# Fitting a nanobody to an Orf3-like domain

The target surface covered here is mostly loops, with a short helical stretch. It is rich in aspartates, interspersed with aromatic side chains and a methionine. It belongs to a plasmid pRiA4b Orf3-like domain-containing protein from Rhodospirillales, and the binder is a 123-residue nanobody.

Target sequence: MNTPASKPKPTLRLRVTMSGVRGMSRDIEIPASHSLAGLAKAIIGSMGWYFDHAYGFYDALGYHIHDSTVRYELFADMGDDGFMDDGPPAKSVKRAKVGQVFTAPGDKWQFLFDYGDDHRFFVEALGFEEVEIGVKYPRVLARKGKAPPQYPPEDDEDYDEED

Starting nanobody: QVQLVESGGGLAKPGGSLRLSCVATGTIYDIYSAGWYRQAPGKDRELVAEIFTRGLTLYADSVKGRFTISRDDAKNAVYLQMSDLKSEDTAVYYCNIKERLGPSSPGERKTYWGQGTRVTVSS

Predicted starting complex, target first:
Amino acid sequence: MNTPASKPKPTLRLRVTMSGVRGMSRDIEIPASHSLAGLAKAIIGSMGWYFDHAYGFYDALGYHIHDSTVRYELFADMGDDGFMDDGPPAKSVKRAKVGQVFTAPGDKWQFLFDYGDDHRFFVEALGFEEVEIGVKYPRVLARKGKAPPQYPPEDDEDYDEED
Amino acid sequence: QVQLVESGGGLAKPGGSLRLSCVATGTIYDIYSAGWYRQAPGKDRELVAEIFTRGLTLYADSVKGRFTISRDDAKNAVYLQMSDLKSEDTAVYYCNIKERLGPSSPGERKTYWGQGTRVTVSS
């Protein structure tokens, strides 16, 4: 369902949670006209992380992202068909707009950041508001709990487990 | 046990080149991804380059067009060709390899880090 353009420009309130991390969420407000790339940067910034890896948005919510019927990936903006060999080509995160992807409250997508470390987030549309004059977007409306560190302290114990 | 041995660091002049190598000792069954990270004194560790099984690559903006990552799975090796070096590239460079142990789940990947190799770029 497409949200029609209005004279006041719509924003979305999106709730972000992280797989395997209990009691942590971020509510981000972002104009519907902003890109998924802009949303990705806002999500990672809200965690206090560096925006230094590839990422994608997937309509499948389970572990296997290849179950997705639609996927948006940074790799598509790098001249590639996407992270996976099979399935439909990934769509651009720089061209896709948040309002094209999240069209109704309850719409929920998986966001994968860092294909090496496999950080998984869930992004759910809570509702729509209007752009406010004088406000910088995107913005974080609410923060609950602490995000885990992006790069945990090095520890040899984690690397010697097979013995 | 697997250990990553980095080499190829050292002193370079601005505009110069270095080639970093990272070779695993022992057996790595399936390299899912490999990368180079760097850390300058007083700064956080940052990704420099990453390469995946299909040869997809990712580079930090600060090194795009100057550095090239590659891998040789037959040798369990990862390389970083660094060209047009700048003083800002001075750091300890760490190799990272993630081994795929089974079906793609977070608990079935094993991460290895090298001890680091120092790169110093000065006039």
């Amino acid at each position: 369902m497409n949200t029609p353009a209005s004279k006041p420009k719509p924003t979305l309130r999106l709730r972000v949670t992280m797989s395997g991390v209990r009691g942590m969420s971020r509510d981000i407000e972002i104009p519907a006209s902003h890109s998924l790339a802009g949303l990705a940067k806002a999500i990672i910034g809200s965690m206090g992380w560096y925006f230094d890896h590839a990422y994608g948005f997937y309509d499948a919510l389970g572990y296997h992202i290849h179950d997705s019927t639609v996927r948006y990936e940074l790799f598509a903006d790098m001249g590639d068909d996407g992270f996976m060999d099979d399935g439909p080509p990934a769509k651009s995160v720089k061209r896709a707009k948040v309002g094209q992807v999240f069209t109704a409250p309850g719409d929920k997508w998986q966001f994968l950041f860092d294909y090496g470390d496999d950080h998984r987030f869930f992004v759910e549309a809570l509702g729509f508001e209007e752009v406010e004059i004088g406000v910088k977007y995107p913005r974080v409306l609410a923060r609950k709990g602490k995000a885990p560190p992006q790069y945990p302290p090095e520890d040899d114990e984690d690397y010697d487990e097979e013995d | 046990q697997v250990q990553l041995v980095e080499s190829g660091g050292g002193l370079a002049k601005p505009g110069g080149s270095l080639r970093l190598s990272c070779v695993a000792t022992g057996t790595i069954y399936d390299i899912y991804s490999a990368g180079w990270y760097r850390q300058a004194p007083g700064k956080d560790r940052e990704l420099v380059a990453e390469i995946f099984t299909r040869g997809l690559t990712l580079y930090a903006d600060s090194v795009k067009g100057r550095f090239t990552i590659s891998r040789d799975d037959a040798k369990n090796a990862v390389y970083l060709q660094m060209s047009d070096l700048k003083s800002e590239d001075t750091a300890v460079y760490y190799c990272n390899i993630k081994e795929r142990l089974g079906p793609s789940s977070p608990g079935e990947r094993k991460t290895y880090w090298g001890q680091g190799t120092r790169v110093t770029v000065s006039s």

All structures below, and all gains, losses and ties, are computed rather than measured. Each variant is built on and compared with the baseline, the best design so far. Numbering runs sequentially along each chain, without an antibody scheme, and residues are the nanobody's unless assigned to the target.

## 1. E50S and Y112H

Problem: Glu50 in CDR2 hydrogen-bonds to target His53 but lies near the like-charged target Asp114. Tyr112 in CDR3 has no consistent contact. What do serine and histidine do?

Solution: Predicted affinity decreases sharply, and no reliable binding pose emerges. The hydrogen bond may outweigh the charge repulsion, though either substitution could be responsible.

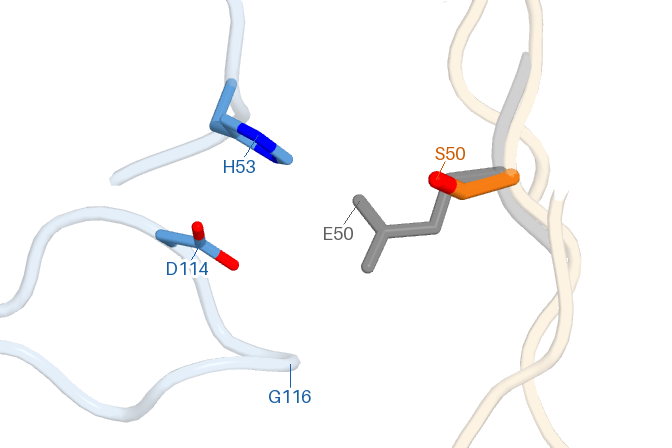
E50S overlaid on the baseline pose near target His53 and Asp114, with the old side chain gray, the new one orange and target residues blue. Only one of the repeated predictions is pictured each time, with dashes for its possible hydrogen bonds; the text goes by what most predictions agree on, which may be fewer bonds.

## 2. L58W and Y112W

Problem: Leu58 in CDR2 rests against target His53, Ala54 and Met78, while Tyr112 has no regular partner. What if both become tryptophan?

Solution: Predicted affinity is about the same, so the baseline stays. Trp58 keeps those neighbors and adds target Asp52, but framework contacts with target Asp52 and Tyr151 disappear, perhaps cancelling the gain.

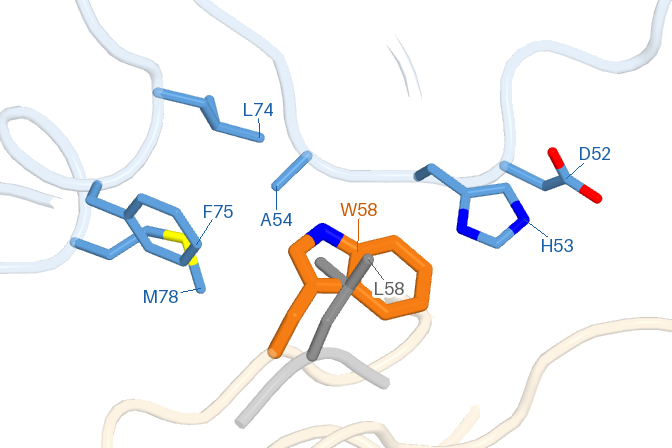
L58W among target Asp52, His53, Ala54 and Met78.

## 3. L56K and K110Y

Problem: Leu56 in CDR2 lies against target Phe75, Asp80 and Phe83, while Lys110 in CDR3 makes no lasting contact. How do lysine and tyrosine compare?

Solution: The variant comes out behind in the prediction. Lys56 keeps the packing, adding a salt bridge to target Asp80 and a hydrogen bond to the target Gly82 backbone, while Tyr110 stays unengaged. These contacts do not explain the loss.

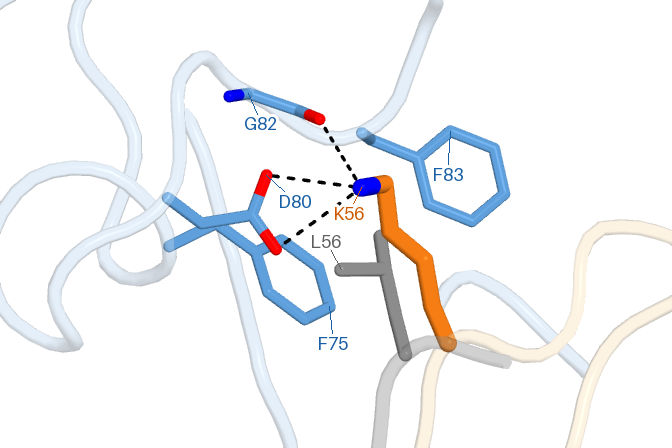
L56K beside target Phe75, Asp80, Gly82 and Phe83.

## 4. L58V and S104D

Problem: Leu58 touches target His53, Ala54 and Met78, and Ser104 in CDR3 has no stable partner. What follows from valine and aspartate?

Solution: Predicted affinity is far lower, with no dependable pose. Extra negative charge may suit this acidic target poorly, or valine may pack less well in this baseline.

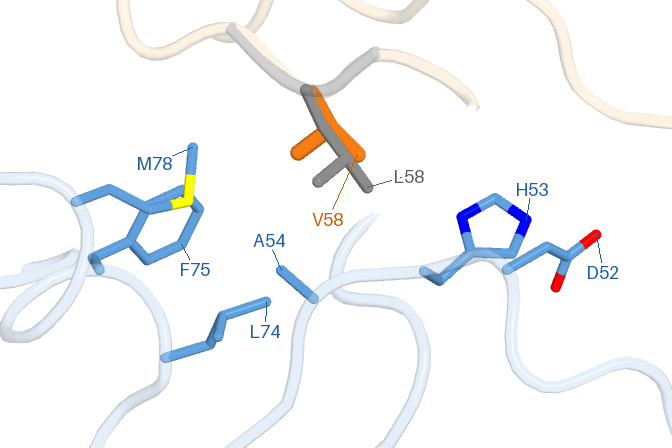
L58V overlaid on the baseline pose near target His53, Ala54 and Met78.

## 5. R54H and L56K

Problem: Arg54 in CDR2 forms salt bridges with target Asp80 and Asp85 and hydrogen-bonds to the target backbone at Gly82 and Phe83. Leu56 contacts target Phe75, Asp80 and Phe83. What happens with histidine and lysine?

Solution: Predicted affinity increases, and both substitutions enter the baseline. His54 rests on target Phe83 and bonds to its backbone, while Lys56 takes over the bridge to target Asp80. Lysine may work better without arginine competing nearby, although variant 3 also differs by carrying K110Y.

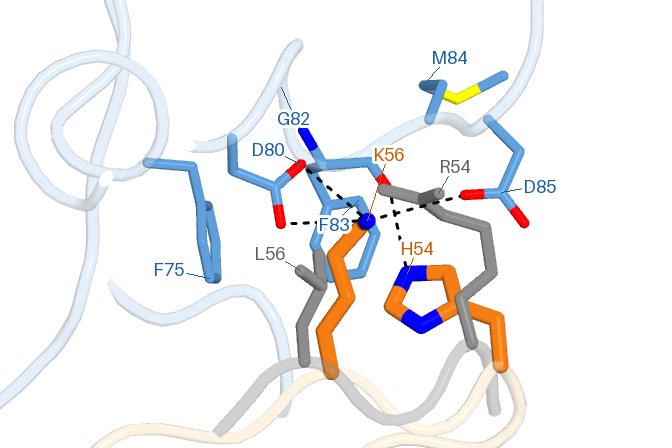
R54H and L56K near target Phe75, Asp80, Phe83 and Asp85.

## 6. S33Q and F52Y

Problem: Ser33 in CDR1 grazes target Gly116, and Phe52 in CDR2 sits against target Phe83 and Tyr115. How do glutamine and tyrosine fare?

Solution: The pair comes out ahead in the prediction and is kept. Gln33 hydrogen-bonds to the target Gly116 backbone, and Tyr52 meets target Phe75 and Phe83. The pose shifts, trading some framework contacts for others, including a salt bridge from Arg45 to target Asp52. Glu50 also leaves the vicinity of target Asp114, so the benefit may be spread across the interface.

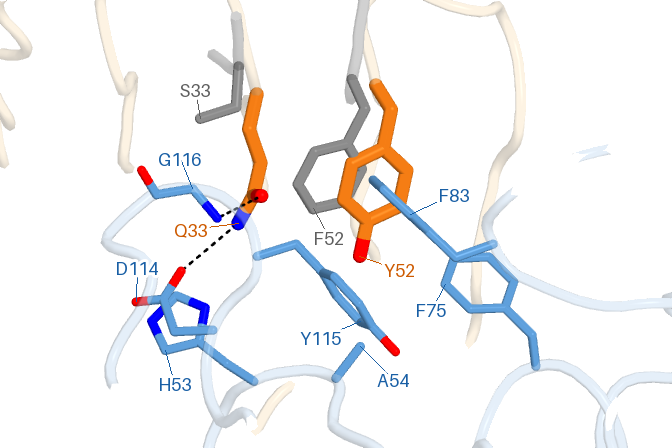
S33Q and F52Y with target Phe75, Phe83, Tyr115 and Gly116.

## 7. Y52T and T57L

Problem: Tyr52 nestles against target Phe75 and Phe83, while Thr57 in CDR2 only brushes target Phe75. What do threonine and leucine bring?

Solution: Together they are expected to hurt badly, and the pose becomes uncertain. Losing the ring beside the target's phenylalanines is a likely cause.

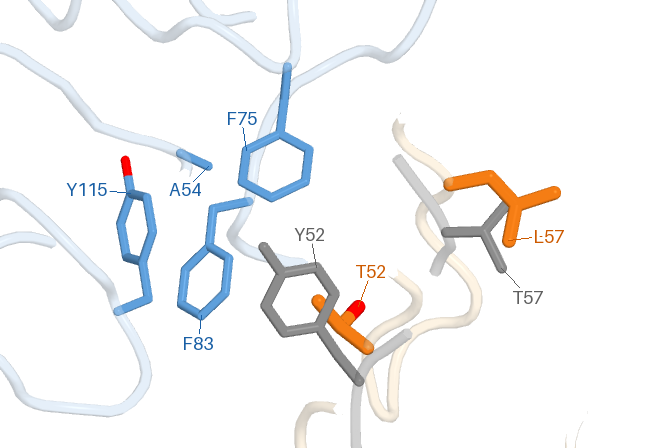
Y52T and T57L near target Phe75, Phe83 and Tyr115.

## 8. T57S and P106L

Problem: Thr57 skims target Phe75, and Pro106 in CDR3 has no persistent contact. What if they become serine and leucine?

Solution: Predicted affinity is lower. Ser57 remains marginal and Leu106 finds no partner, so the contacts offer little explanation. Proline may have been shaping the loop.

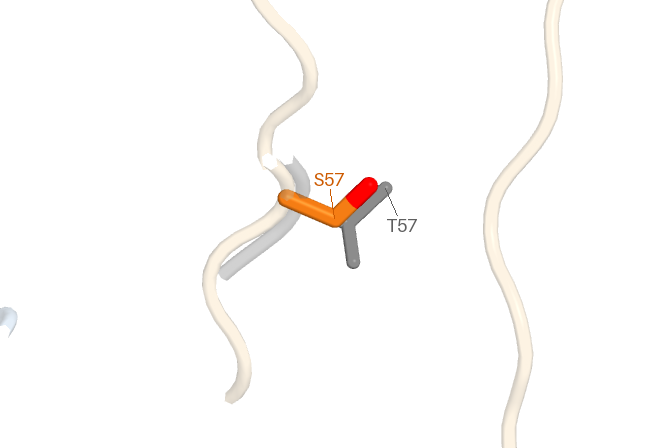
T57S, with no target residue close enough to draw.

## 9. L58A and R109F

Problem: Leu58 now sits on target Leu74, Phe75 and Met78, and Arg109 in CDR3 hydrogen-bonds to the target Gly116 backbone. How do alanine and phenylalanine compare?

Solution: The variant falls far behind in the prediction and cannot be placed reliably. Alanine is probably too small for the hydrophobic patch, and phenylalanine's side chain cannot supply the hydrogen bond.

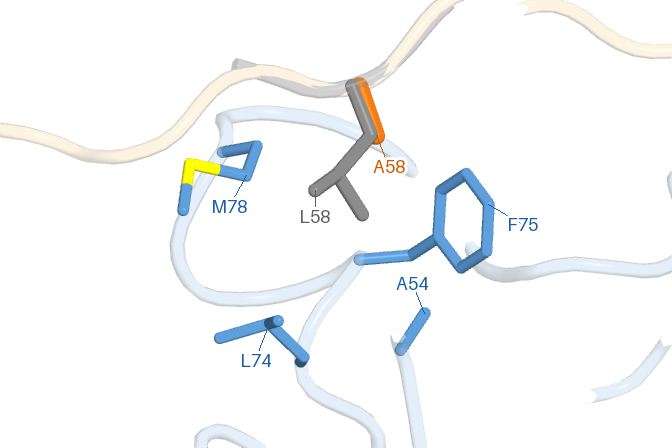
L58A overlaid on the baseline pose by target Leu74, Phe75 and Met78.

## 10. L58P and S105R

Problem: Leu58 covers that same patch, while Ser105 in CDR3 lightly touches target Tyr63. What comes of proline and arginine?

Solution: Predicted affinity decreases steeply. Pro58 loses target Leu74, and Arg105 makes no lasting contact. Proline may also distort the backbone here.

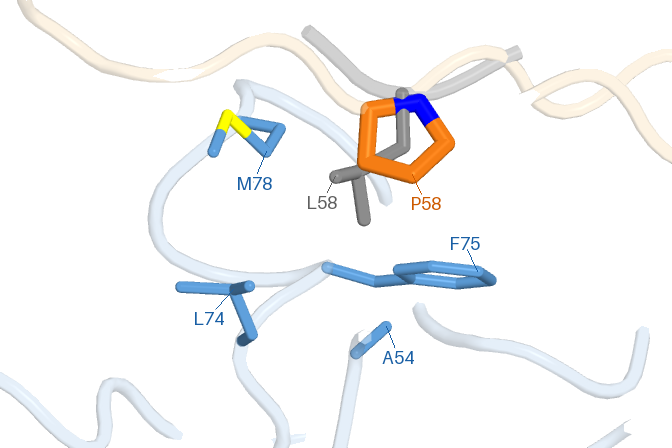
L58P beside target Leu74, Phe75 and Met78.

## 11. Y52L and L58K

Problem: Tyr52 contacts target Phe75 and Phe83, and Leu58 contacts target Leu74, Phe75 and Met78. How do leucine and lysine perform?

Solution: Predicted affinity is much lower, with no convincing pose. Removing an aromatic ring while placing a charge against nonpolar residues plausibly disrupts the packing around target Phe75.

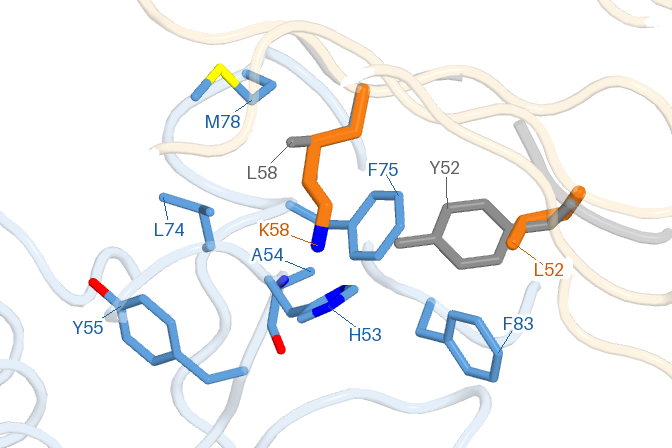
Y52L and L58K overlaid on the baseline pose near target Leu74, Phe75, Met78 and Phe83.

## 12. E50Y and R109L

Problem: Glu50 hydrogen-bonds to target His53, and Arg109 to the target Gly116 backbone. What is the effect of tyrosine and leucine?

Solution: The pair is expected to hurt severely, leaving the pose unresolved. Both hydrogen bonds are probably lost, and tyrosine may crowd the site.

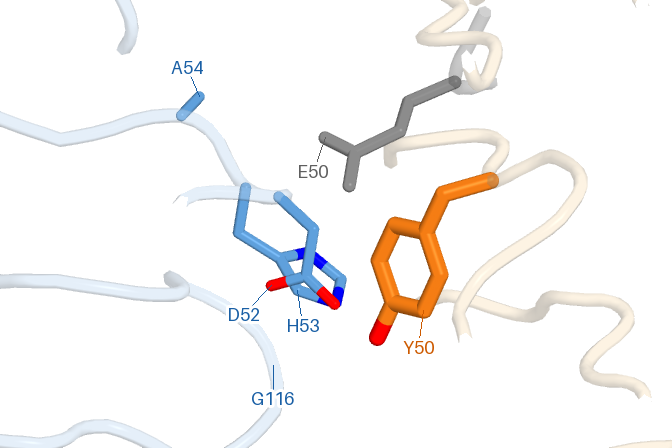
E50Y near target Asp52, His53 and Ala54.

## 13. T57L and S105P

Problem: Thr57 and Ser105 make only glancing contact with target Phe75 and Tyr63, respectively. What do leucine and proline change?

Solution: Predicted affinity is higher, and this becomes the baseline. Both contacts remain slight, with Leu57 also brushing target Gly79 and Asp80, so they hardly explain the gain. Proline may stiffen CDR3 in a useful shape. Leu57 being tolerated also points to Y52T as the trouble in variant 7.

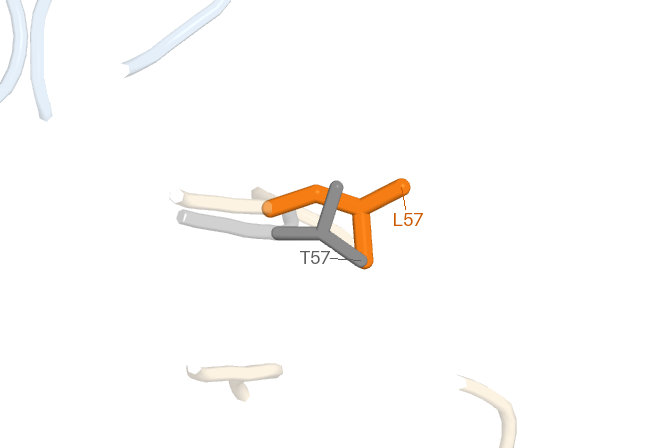
T57L, with no target residue near enough to show.

## 14. E50D and R109K

Problem: Glu50 bonds to target His53. Arg109 now hydrogen-bonds to the target backbone at Tyr115 and Gly116 and forms a salt bridge with target Asp118. What happens with shorter side chains of the same charge?

Solution: The variant comes out far behind in the prediction. Asp50 scarcely reaches target His53, and Lys109 merely leans on target Asp117. Reach and hydrogen-bond geometry seem to matter beyond charge at one or both positions.

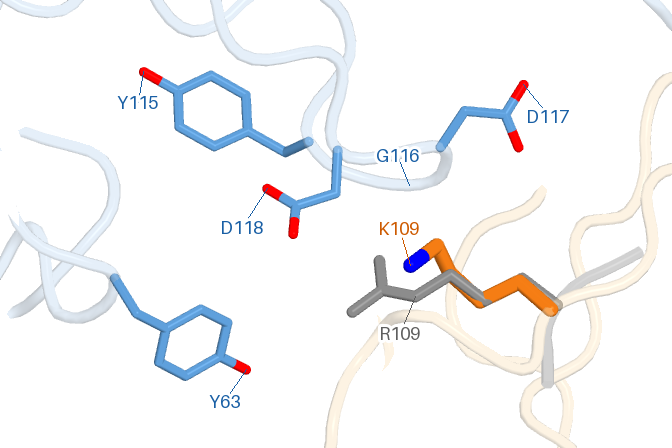
R109K near target Tyr115, Gly116, Asp117 and Asp118.

## 15. L58V and K110Y

Problem: Leu58 rests on target Leu74, Phe75 and Met78, and Lys110 now forms a salt bridge with target Glu154. How do valine and tyrosine fare here?

Solution: Predicted affinity increases, and both are carried forward. Val58 keeps the patch covered, Tyr110 has no regular partner, and Gln33 gains a hydrogen bond to target Asp114, suggesting an indirect benefit. Both substitutions appear in earlier losing variants, so their partners or the surrounding design probably matter.

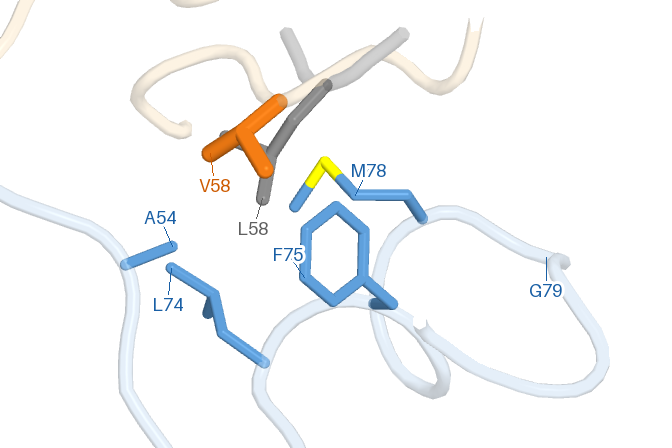
L58V against target Leu74, Phe75 and Met78.

## 16. Q33R and E50H

Problem: Gln33 hydrogen-bonds to target His53, Asp114 and the Gly116 backbone, and Glu50 to target His53 and the Ala54 backbone. What do arginine and histidine do?

Solution: Predicted affinity decreases greatly, and no trustworthy pose remains. The bulkier pair probably breaks the polar network around target His53.

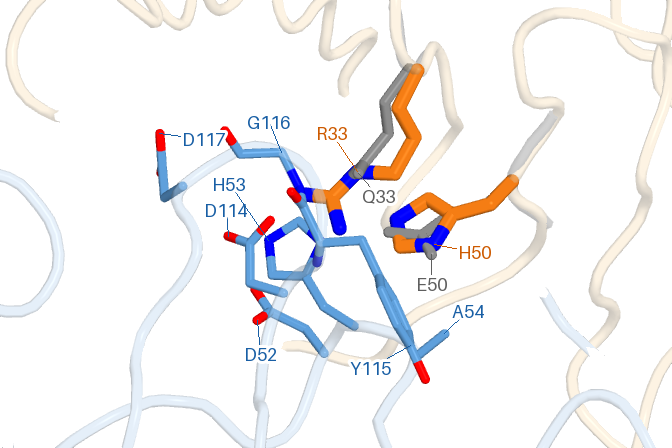
Q33R and E50H overlaid on the baseline pose near target His53, Ala54, Asp114 and Gly116.

## What this target wants

The best design is variant 15, carrying S33Q, F52Y, R54H, L56K, T57L, L58V, S105P and K110Y. It comes out far ahead of the start in the prediction, with a confidently modelled interface.

Final nanobody: QVQLVESGGGLAKPGGSLRLSCVATGTIYDIYQAGWYRQAPGKDRELVAEIYTHGKLVYADSVKGRFTISRDDAKNAVYLQMSDLKSEDTAVYYCNIKERLGPSPPGERYTYWGQGTRVTVSS

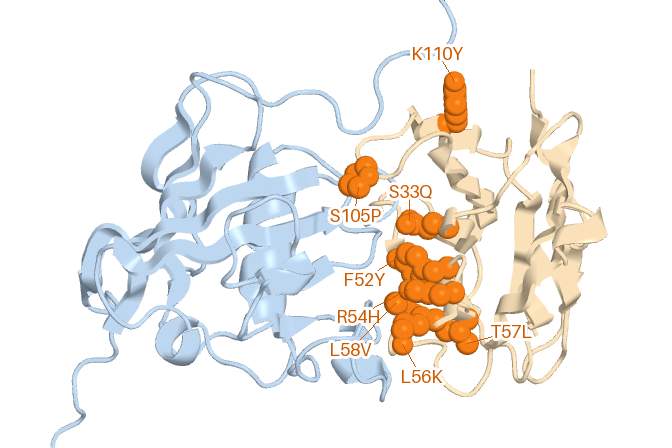
The final complex, with the target pale blue, the nanobody pale orange and the substituted side chains as orange spheres.

The predictions favor hydrogen-bonding partners of suitable reach around target His53, here Gln33 and Glu50. They favor an aromatic ring at position 52 against target Phe75 and Phe83, and a hydrophobic side chain such as valine or leucine at 58 against target Leu74, Phe75 and Met78.

Around this core, the favored design meets acids with positive charges. Lys56, alongside His54, pairs with target Asp80 and Asp85, Lys98 with target Asp114 and Asp117, Arg109 with target Asp118, and framework Arg45 with target Asp52.

The predictions argue against replacing Glu50 or Arg109, even conservatively, removing the ring at 52, or putting alanine, proline or lysine at 58. Because every variant changes two residues, these preferences for single positions remain inferences.